# A minibinder against a Sulfolobales peptidase A2 domain-containing protein

The target was a peptidase A2 domain-containing protein from Sulfolobales.

Target sequence, possibly a single domain: MSLNPSKKTLKVIKFSDFYGNLIPLLKIRFECPKLGRDKLVLGLIDTGSRYTVVNKYTANECFTEDEMRSRYVDRVIINNREYYRYSFRFSFPQLDEISWNFNAAIIEYNPYPEEIVPAVILGREDFLRNIIVCMYKSEWMTLYID

Starting binder: MSKYVKIYRKAKGDVLKEYYFLKLIIRDADGAKSPLEFVKEEFKQFKEAGYSKDEAKGVMSEVAGDQPQDAKKKIMKFLDSQ

Predicted structure:
Amino acid sequence: MSLNPSKKTLKVIKFSDFYGNLIPLLKIRFECPKLGRDKLVLGLIDTGSRYTVVNKYTANECFTEDEMRSRYVDRVIINNREYYRYSFRFSFPQLDEISWNFNAAIIEYNPYPEEIVPAVILGREDFLRNIIVCMYKSEWMTLYID
Amino acid sequence: MSKYVKIYRKAKGDVLKEYYFLKLIIRDADGAKSPLEFVKEEFKQFKEAGYSKDEAKGVMSEVAGDQPQDAKKKIMKFLDSQ
Repeated sequence: MSLNPSKKTLKVIKFSDFYGNLIPLLKIRFECPKLGRDKLVLGLIDTGSRYTVVNKYTANECFTEDEMRSRYVDRVIINNREYYRYSFRFSFPQLDEISWNFNAAIIEYNPYPEEIVPAVILGREDFLRNIIVCMYKSEWMTLYID
Repeated sequence: MSKYVKIYRKAKGDVLKEYYFLKLIIRDADGAKSPLEFVKEEFKQFKEAGYSKDEAKGVMSEVAGDQPQDAKKKIMKFLDSQ
């Protein structure tokens, strides 16, 4: 894969402060045809996640069962459990509105109203293969996109 | 000064705070009788608060990005004319 992110995009983004925990978050416009619009969500950059993950509640809000079925890609095993992956479009306002289709596993995790639960976990096989991310002292990061 | 300008001023530069600002202003635009007129007023408020035309357009474009297709088209047409 030939990428030249330094020639196209350099973005500087601070880690977000969440009760003293500094977190590498991005804004994401997630396609949401069931609502007839894109939905603004948070994405966590997570080098510890092999796959990109979309929260089941977010996916259910945005897609009917038929729409989900038409997007099916494959099955994967995560922590000895089987999950289905689907193809979704993700747009990144902070990265010049670049848009990618990523395969994402649908996983249910409990969102509390008083807590920030990222709707998307940006993993290694989809997101991080297409971007260079440099992290500095958990304070800020630079992102280079072709 | 509108409450959205006050919140934005404190949120600018922090993704999480910007996310909360956007969720709030998008929710309120959704609840307005005319999302277009809501955006026109807040665009004016941002400019009156001293933000450049380009920055005010940027904020309102992010608001428009999550609007239903019909409203999004009208808002973007307005912003492009500015």

All structures and binding outcomes described here were computed, and none was measured.

## Helix 2 and the target's strands

The binder bearing L16M and D66R was predicted to engage the target far less tightly than the starting design, the first incumbent. Binder Leu16, in helix 2, had nestled against target Phe18, Leu25 and Ile116, while Asp66, in helix 4, had lain against target Lys39 and Leu40. The variant could not be placed reliably. Arginine beside a lysine may have been unfavorable, but the two substitutions could not be separated.

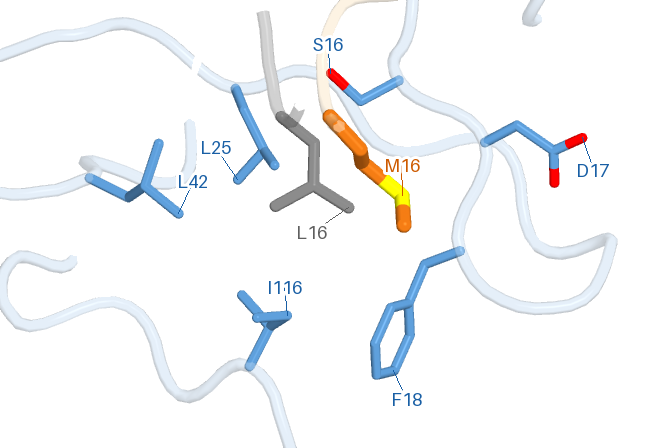
L16M laid onto the earlier pose, with the old side chain gray, the new one orange and target residues, including Phe18, Leu25 and Ile116, blue. Here and below, any dashes link polar atoms that lie close in one sampled model; the description keeps to bonds found in a majority of the models.

Judged against the incumbent, Y19L with L22I conferred greatly diminished predicted binding. Binder Tyr19 had covered target strand residues Leu40, Val41 and Leu42, and Leu22, a helical turn away, had met target Lys27 and Leu40. No dependable complex emerged. Losing the broad ring or adding a β-branched side chain could each have spoiled the fit.

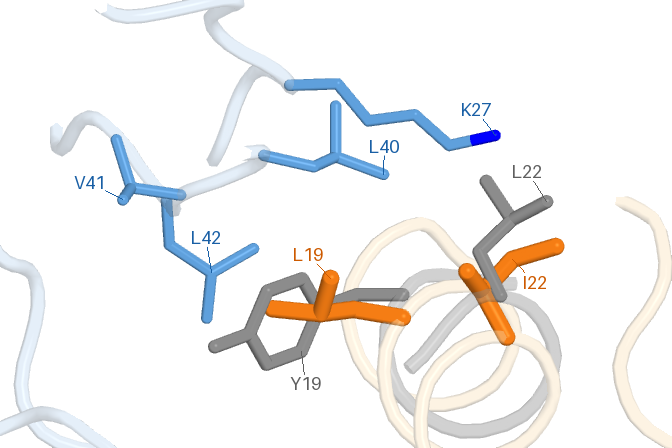
Y19L and L22I beside target Lys27, Leu40, Val41 and Leu42.

According to the prediction, D14R, L16T and Y20G made the binder far worse at holding the target. Binder loop residue Asp14 had rested on target Ser16, and Leu16 and Tyr20 had shared target Ile116. The new pose was uncertain, but threonine and glycine offer less nonpolar surface, and glycine may also have loosened helix 2.

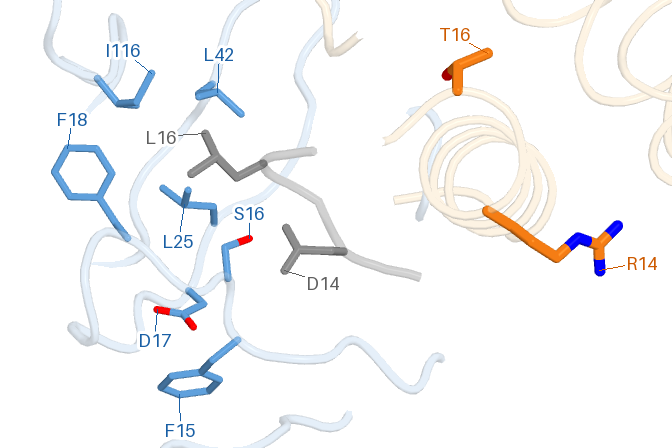
L16T and D14R laid onto the earlier pose, near target Ser16, Phe18, Leu25 and Ile116.

## The loop after helix 4 and the hydrophobic patch

The variant carrying Q67D and P68N was modelled as binding much less tightly than the incumbent. In this binder loop, Pro68 had leaned on target Arg37, which Gln67 only grazed. Removing proline may have cost both contact and stiffness, although no trustworthy pose was available to check this.

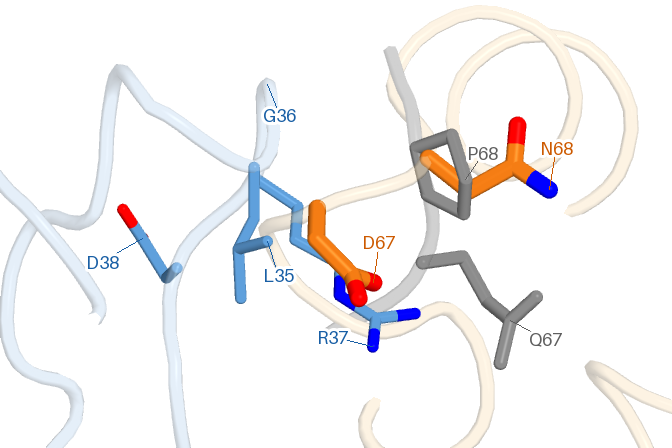
P68N and Q67D laid onto the earlier pose, near target Gly36, Arg37 and Asp38.

Relative to the incumbent, L16Y diminished predicted binding. Binder Tyr16 kept the backbone hydrogen bond to target Ser16 and the contact with Phe18, but gave up target Leu25 and Ile116 for Leu42. The larger, flatter side chain apparently fitted this hydrophobic patch less well than leucine.

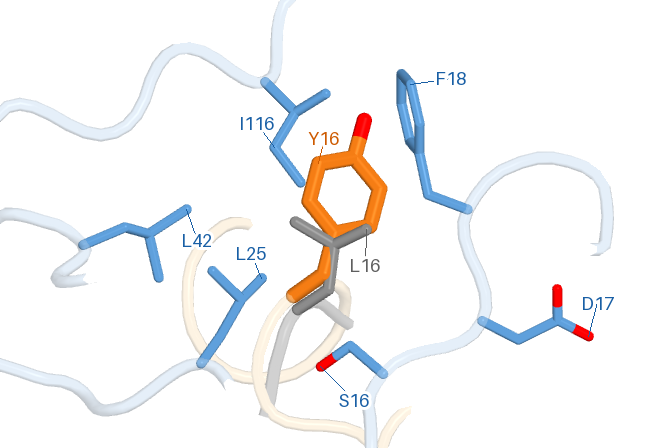
L16Y among target Ser16, Phe18, Leu25, Leu42 and Ile116.

Q69D was predicted to make the binder far worse at holding the target. Binder Gln69, in helix 5, had only brushed target Gly36, and the variant had no well-defined placement. So slight a contact did not explain so large a loss.

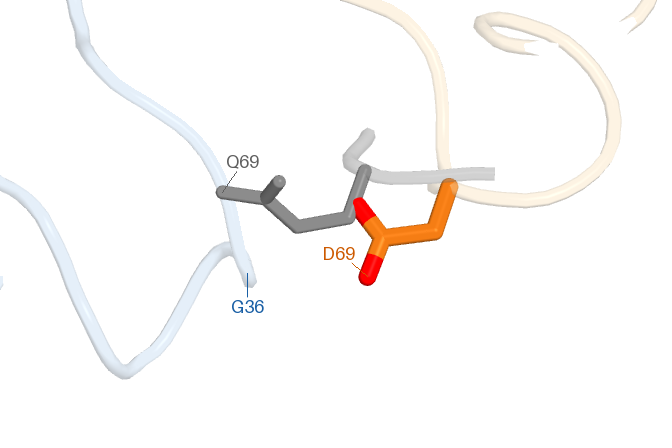
Q69D beside target Gly36.

## Helices 2 and 4 along the strands

The binder bearing L16I, Y19F and D66Y was predicted to engage the target more tightly, and it became the incumbent. Binder Tyr66 lost aspartate's hydrogen bond to the backbone of target Leu40, but spread across Arg29 and Asp38 as well as Lys39 and Leu40. A ring can lie along the aliphatic stems of such charged residues, which may have helped. Binder Phe19 kept tyrosine's partners, suggesting that the hydroxyl was dispensable.

Binder Ile16 touched target Ser16, Phe18 and Leu25, without the earlier backbone hydrogen bond or Ile116 contact. Binder Asp14 also left target Ser16, and Lys23 lost its hydrogen bond to the target's Leu40 backbone. No single substitution could be credited with the net gain.

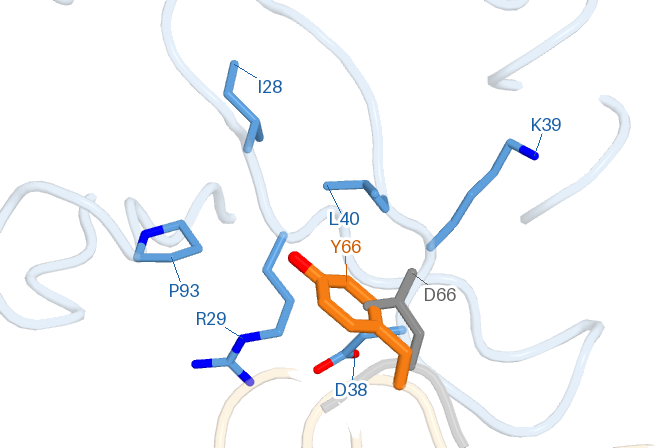
D66Y among target Arg29, Asp38, Lys39 and Leu40.

Judged against this new incumbent, E18Q sharply diminished computed binding. Binder Glu18, in helix 2, had formed a salt bridge with target Lys27, and the glutamine variant could not be positioned with confidence. Because glutamine preserves the size, the missing charge was the likely cause.

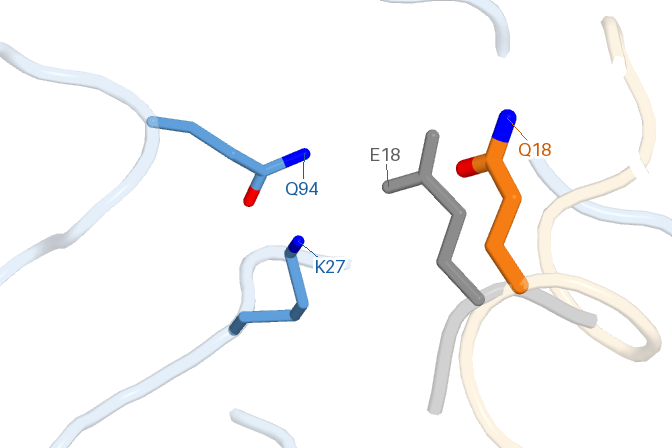
E18Q laid onto the earlier pose, near target Lys27 and Gln94.

According to the prediction, Q67M made the binder better at holding the target, and it was carried forward. Like glutamine, methionine at this loop position made only glancing contact with target Arg37, so the contacts left the improvement unexplained.

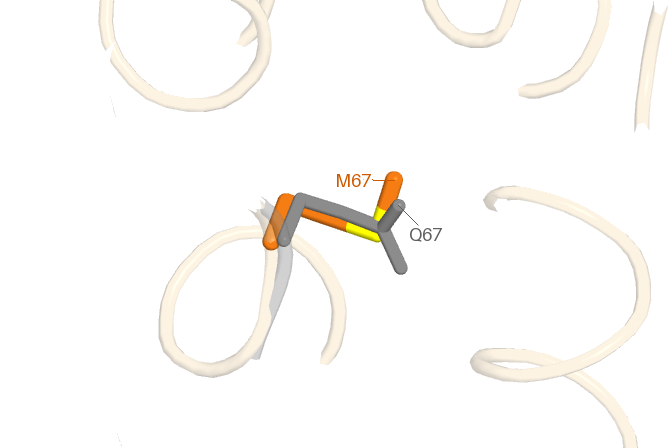
Q67M, with no target residue near enough to draw.

The variant with V15Y, Y20M and M67D was expected to bind far less tightly than the incumbent. Binder Val15 had sat against target Leu25, Tyr20 against target Ile116, and Met67 just within reach of target Arg37. No reliable pose resulted. Tyrosine may have crowded the valine site, and the variant also discarded the methionine that had just helped.

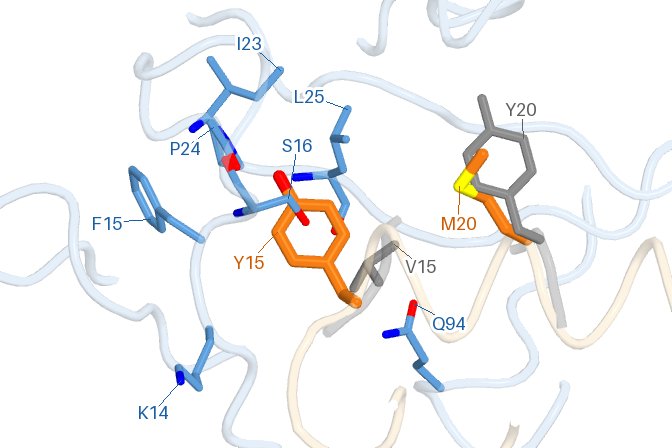
V15Y and Y20M laid onto the earlier pose, near target Lys14, Ser16, Leu25 and Gln94.

Against the incumbent, G65M with Y66Q conferred much weaker predicted binding. In helix 4, binder Gly65 had skimmed target Arg29 and Asp38, while Tyr66 had covered both along with target Lys39 and Leu40. With the placement unresolved, either the lost ring or the added bulk beside it could have been responsible.

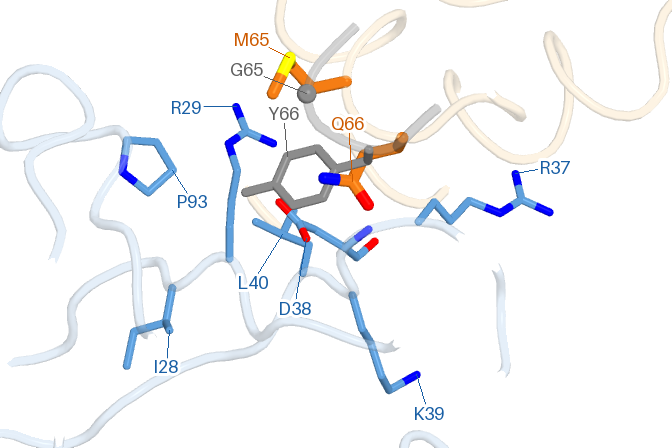
Y66Q and G65M beside target Arg29, Asp38, Lys39 and Leu40.

In the prediction, V15S, D30Y and Y66N left the binder far worse at holding the target. Together they removed the nonpolar side chain facing target Leu25, binder Asp30's salt bridge to target Arg37, and the helix 4 ring. The complex was too uncertain to show which loss mattered most.

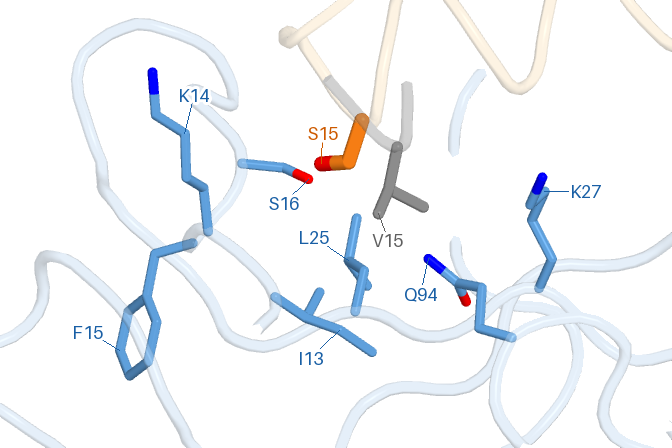
V15S laid onto the earlier pose, near target Ser16, Leu25 and Lys27.

## The rim around target Arg37 and Arg29

The binder bearing A32S was computed to engage the target far less tightly than the incumbent. Neither alanine nor serine at this loop position made a persistent target contact. An effect on the binder's own conformation was possible, but the contacts offered no explanation.

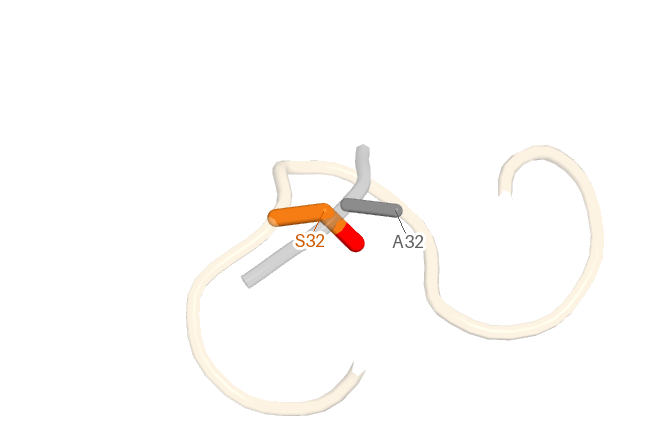
A32S, with no target residue near enough to draw.

Judged against the incumbent, P68D conferred essentially no change in predicted binding, and proline stayed. Binder Pro68 had rested on target Arg37, whereas aspartate only brushed Gly36 and Arg37. Attraction to the arginine may have offset the lost packing. Proline was evidently not essential, so its removal alone was unlikely to explain the earlier Q67D and P68N result.

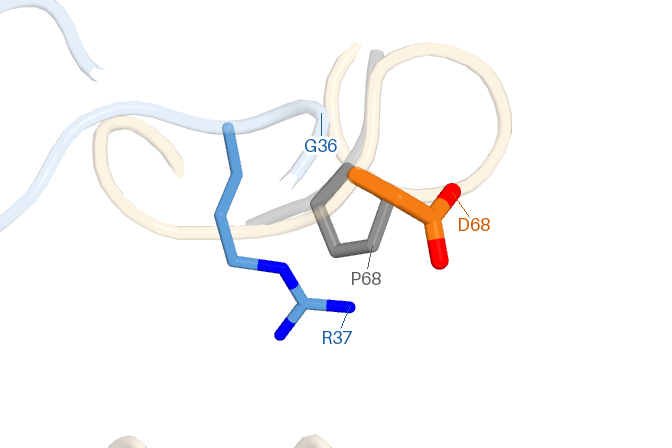
P68D beside target Gly36 and Arg37.

According to the prediction, D30L with E62D made the binder worse at holding the target. Binder Leu30, in helix 2, still touched target Arg37 but could not pair with its charge. In helix 4, the shorter Asp62 lost the salt bridge to target Lys27 and the contact with Pro93, and lay near the like-charged target Glu97. Binder Leu22 and Pro68 also parted from target Lys27 and Arg37, respectively. The lost ion pairs plausibly contributed, though neither was tested alone.

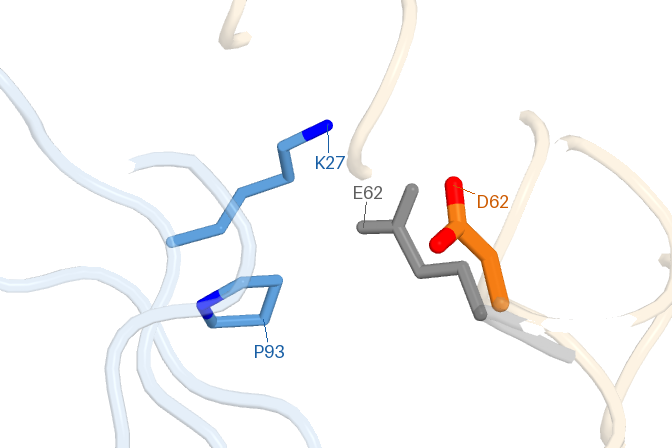
E62D beside target Lys27 and Pro93.

The G65A variant was predicted to bind about as tightly as the incumbent and was not kept. Alanine, like glycine, scarcely reached target Arg29 and Asp38. Binder Glu62 lost its contact with target Pro93, while binder Lys72 no longer sat near the like charge of target Arg29. There seemed to be room for a methyl group, but no net reward.

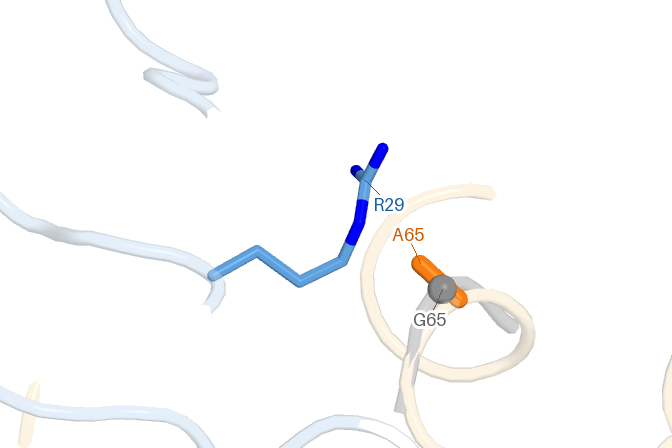
G65A beside target Arg29.

## The surface between target Lys27 and Ile116

Compared with the incumbent, E18D, F19Y and G65Y conferred greatly diminished modelled binding. Binder Asp18 kept the salt bridge to target Lys27, and Tyr19 stayed on target Leu40, Val41 and Leu42 but lost the Ile116 contact that Phe19 had by then acquired. Binder Tyr65 pressed against target Arg29 and Asp38, hydrogen bonding to the latter.

Nearby, binder Glu62 abandoned target Lys27 and Pro93 for a salbridge-forming position at Arg29, close to the like-charged Glu97. Binder Tyr66 gained a hydrogen bond to target Arg29 but left Lys39. Bulk at position 65 may have forced this rearrangement, and the new polar contacts evidently did not make up for the losses.

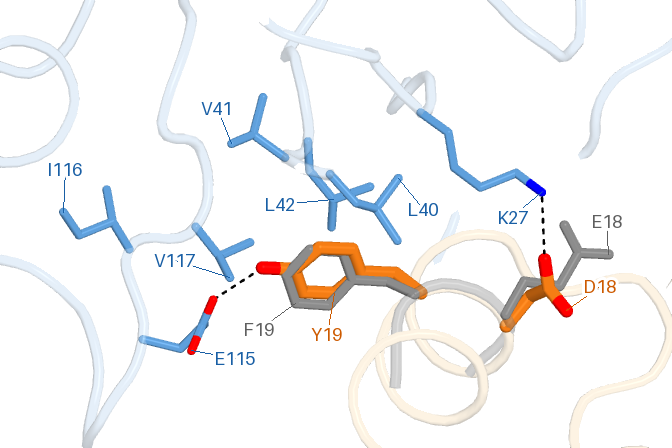
F19Y and E18D among target Lys27, Leu40, Val41, Leu42 and Ile116.

Y20K with Y51F was predicted to make the binder better at holding the target, and both joined the incumbent. Binder Lys20 lay against target Ile116 as tyrosine had, presumably through its methylene chain, and Phe19 gained contact with target Glu115. A positive charge may have suited that acidic neighborhood, although no salt bridge appeared. Binder loop residue 51 had no lasting target contact before or after, but an indirect contribution could not be excluded.

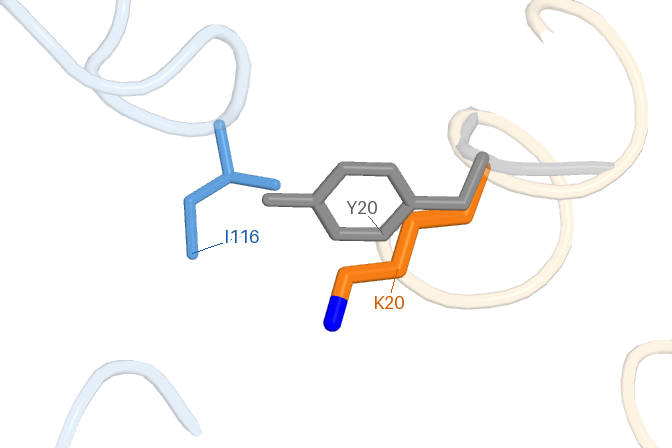
Y20K beside target Ile116.

The binder bearing I16L, E62F and Y66A was predicted to engage the target far less tightly than the incumbent. Binder Leu16 regained the backbone hydrogen bond to target Ser16 but lost Leu25. Binder Phe62 traded the target Lys27 salt bridge for packing against Arg29, Leu40 and Pro93, and Ala66 replaced the ring's broad coverage with a backbone hydrogen bond to target Arg37. Binder Phe19 and Lys23 also lost their packing against target Ile116 and Leu40, respectively. The new contacts were apparently poor compensation for the ion pair and the tyrosine.

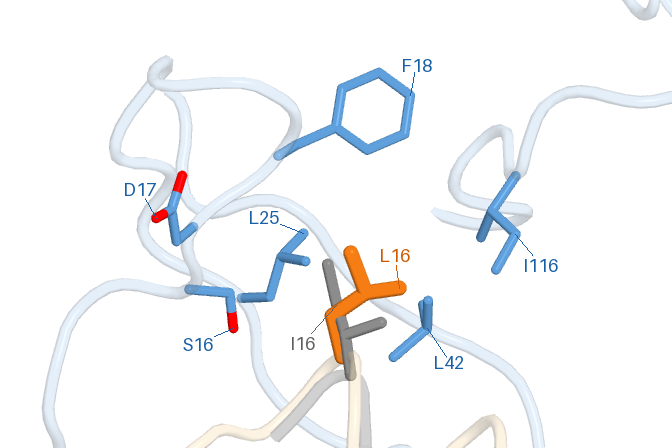
I16L among target Ser16, Phe18, Leu25 and Ile116.

## The interface as a whole

The best design carried L16I, Y19F, Y20K, Y51F, D66Y and Q67M. It was predicted to bind far better than the start, with a confidently modelled interface.

Its sequence: MSKYVKIYRKAKGDVIKEFKFLKLIIRDADGAKSPLEFVKEEFKQFKEAGFSKDEAKGVMSEVAGYMPQDAKKKIMKFLDSQ

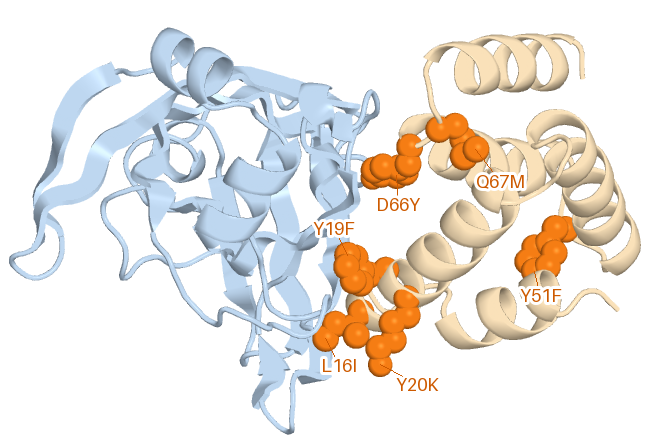
The whole final complex, with the target pale blue, the binder pale orange and side chains that differ from the start as orange spheres.

The predictions favored a nonpolar face on binder helix 2. That meant Val15 against target Leu25, an aliphatic residue such as Ile16 against target Phe18, Leu25 and Ile116, an aromatic ring at 19 over target Leu40 to Leu42, and Leu22 against target Lys27 and Leu40. On helix 4 they favored Tyr66, spread over target Arg29 and Asp38 to Leu40, though it was never changed alone. Binder Met67 helped for unclear reasons, and Lys20 was favored together with Phe51.

Around this core, the predictions favored acidic binder residues facing the target's basic ones: Glu18 and Glu62 at target Lys27, and Asp30 at target Arg37, with the cleanest evidence for Glu18. They argued against neutralizing Glu18, against tyrosine at binder position 16 and, less directly, against bulk at 65 or removing the rings at 19 and 66. They also disfavored A32S and Q69D, so a position with little or no target contact was not necessarily free to change.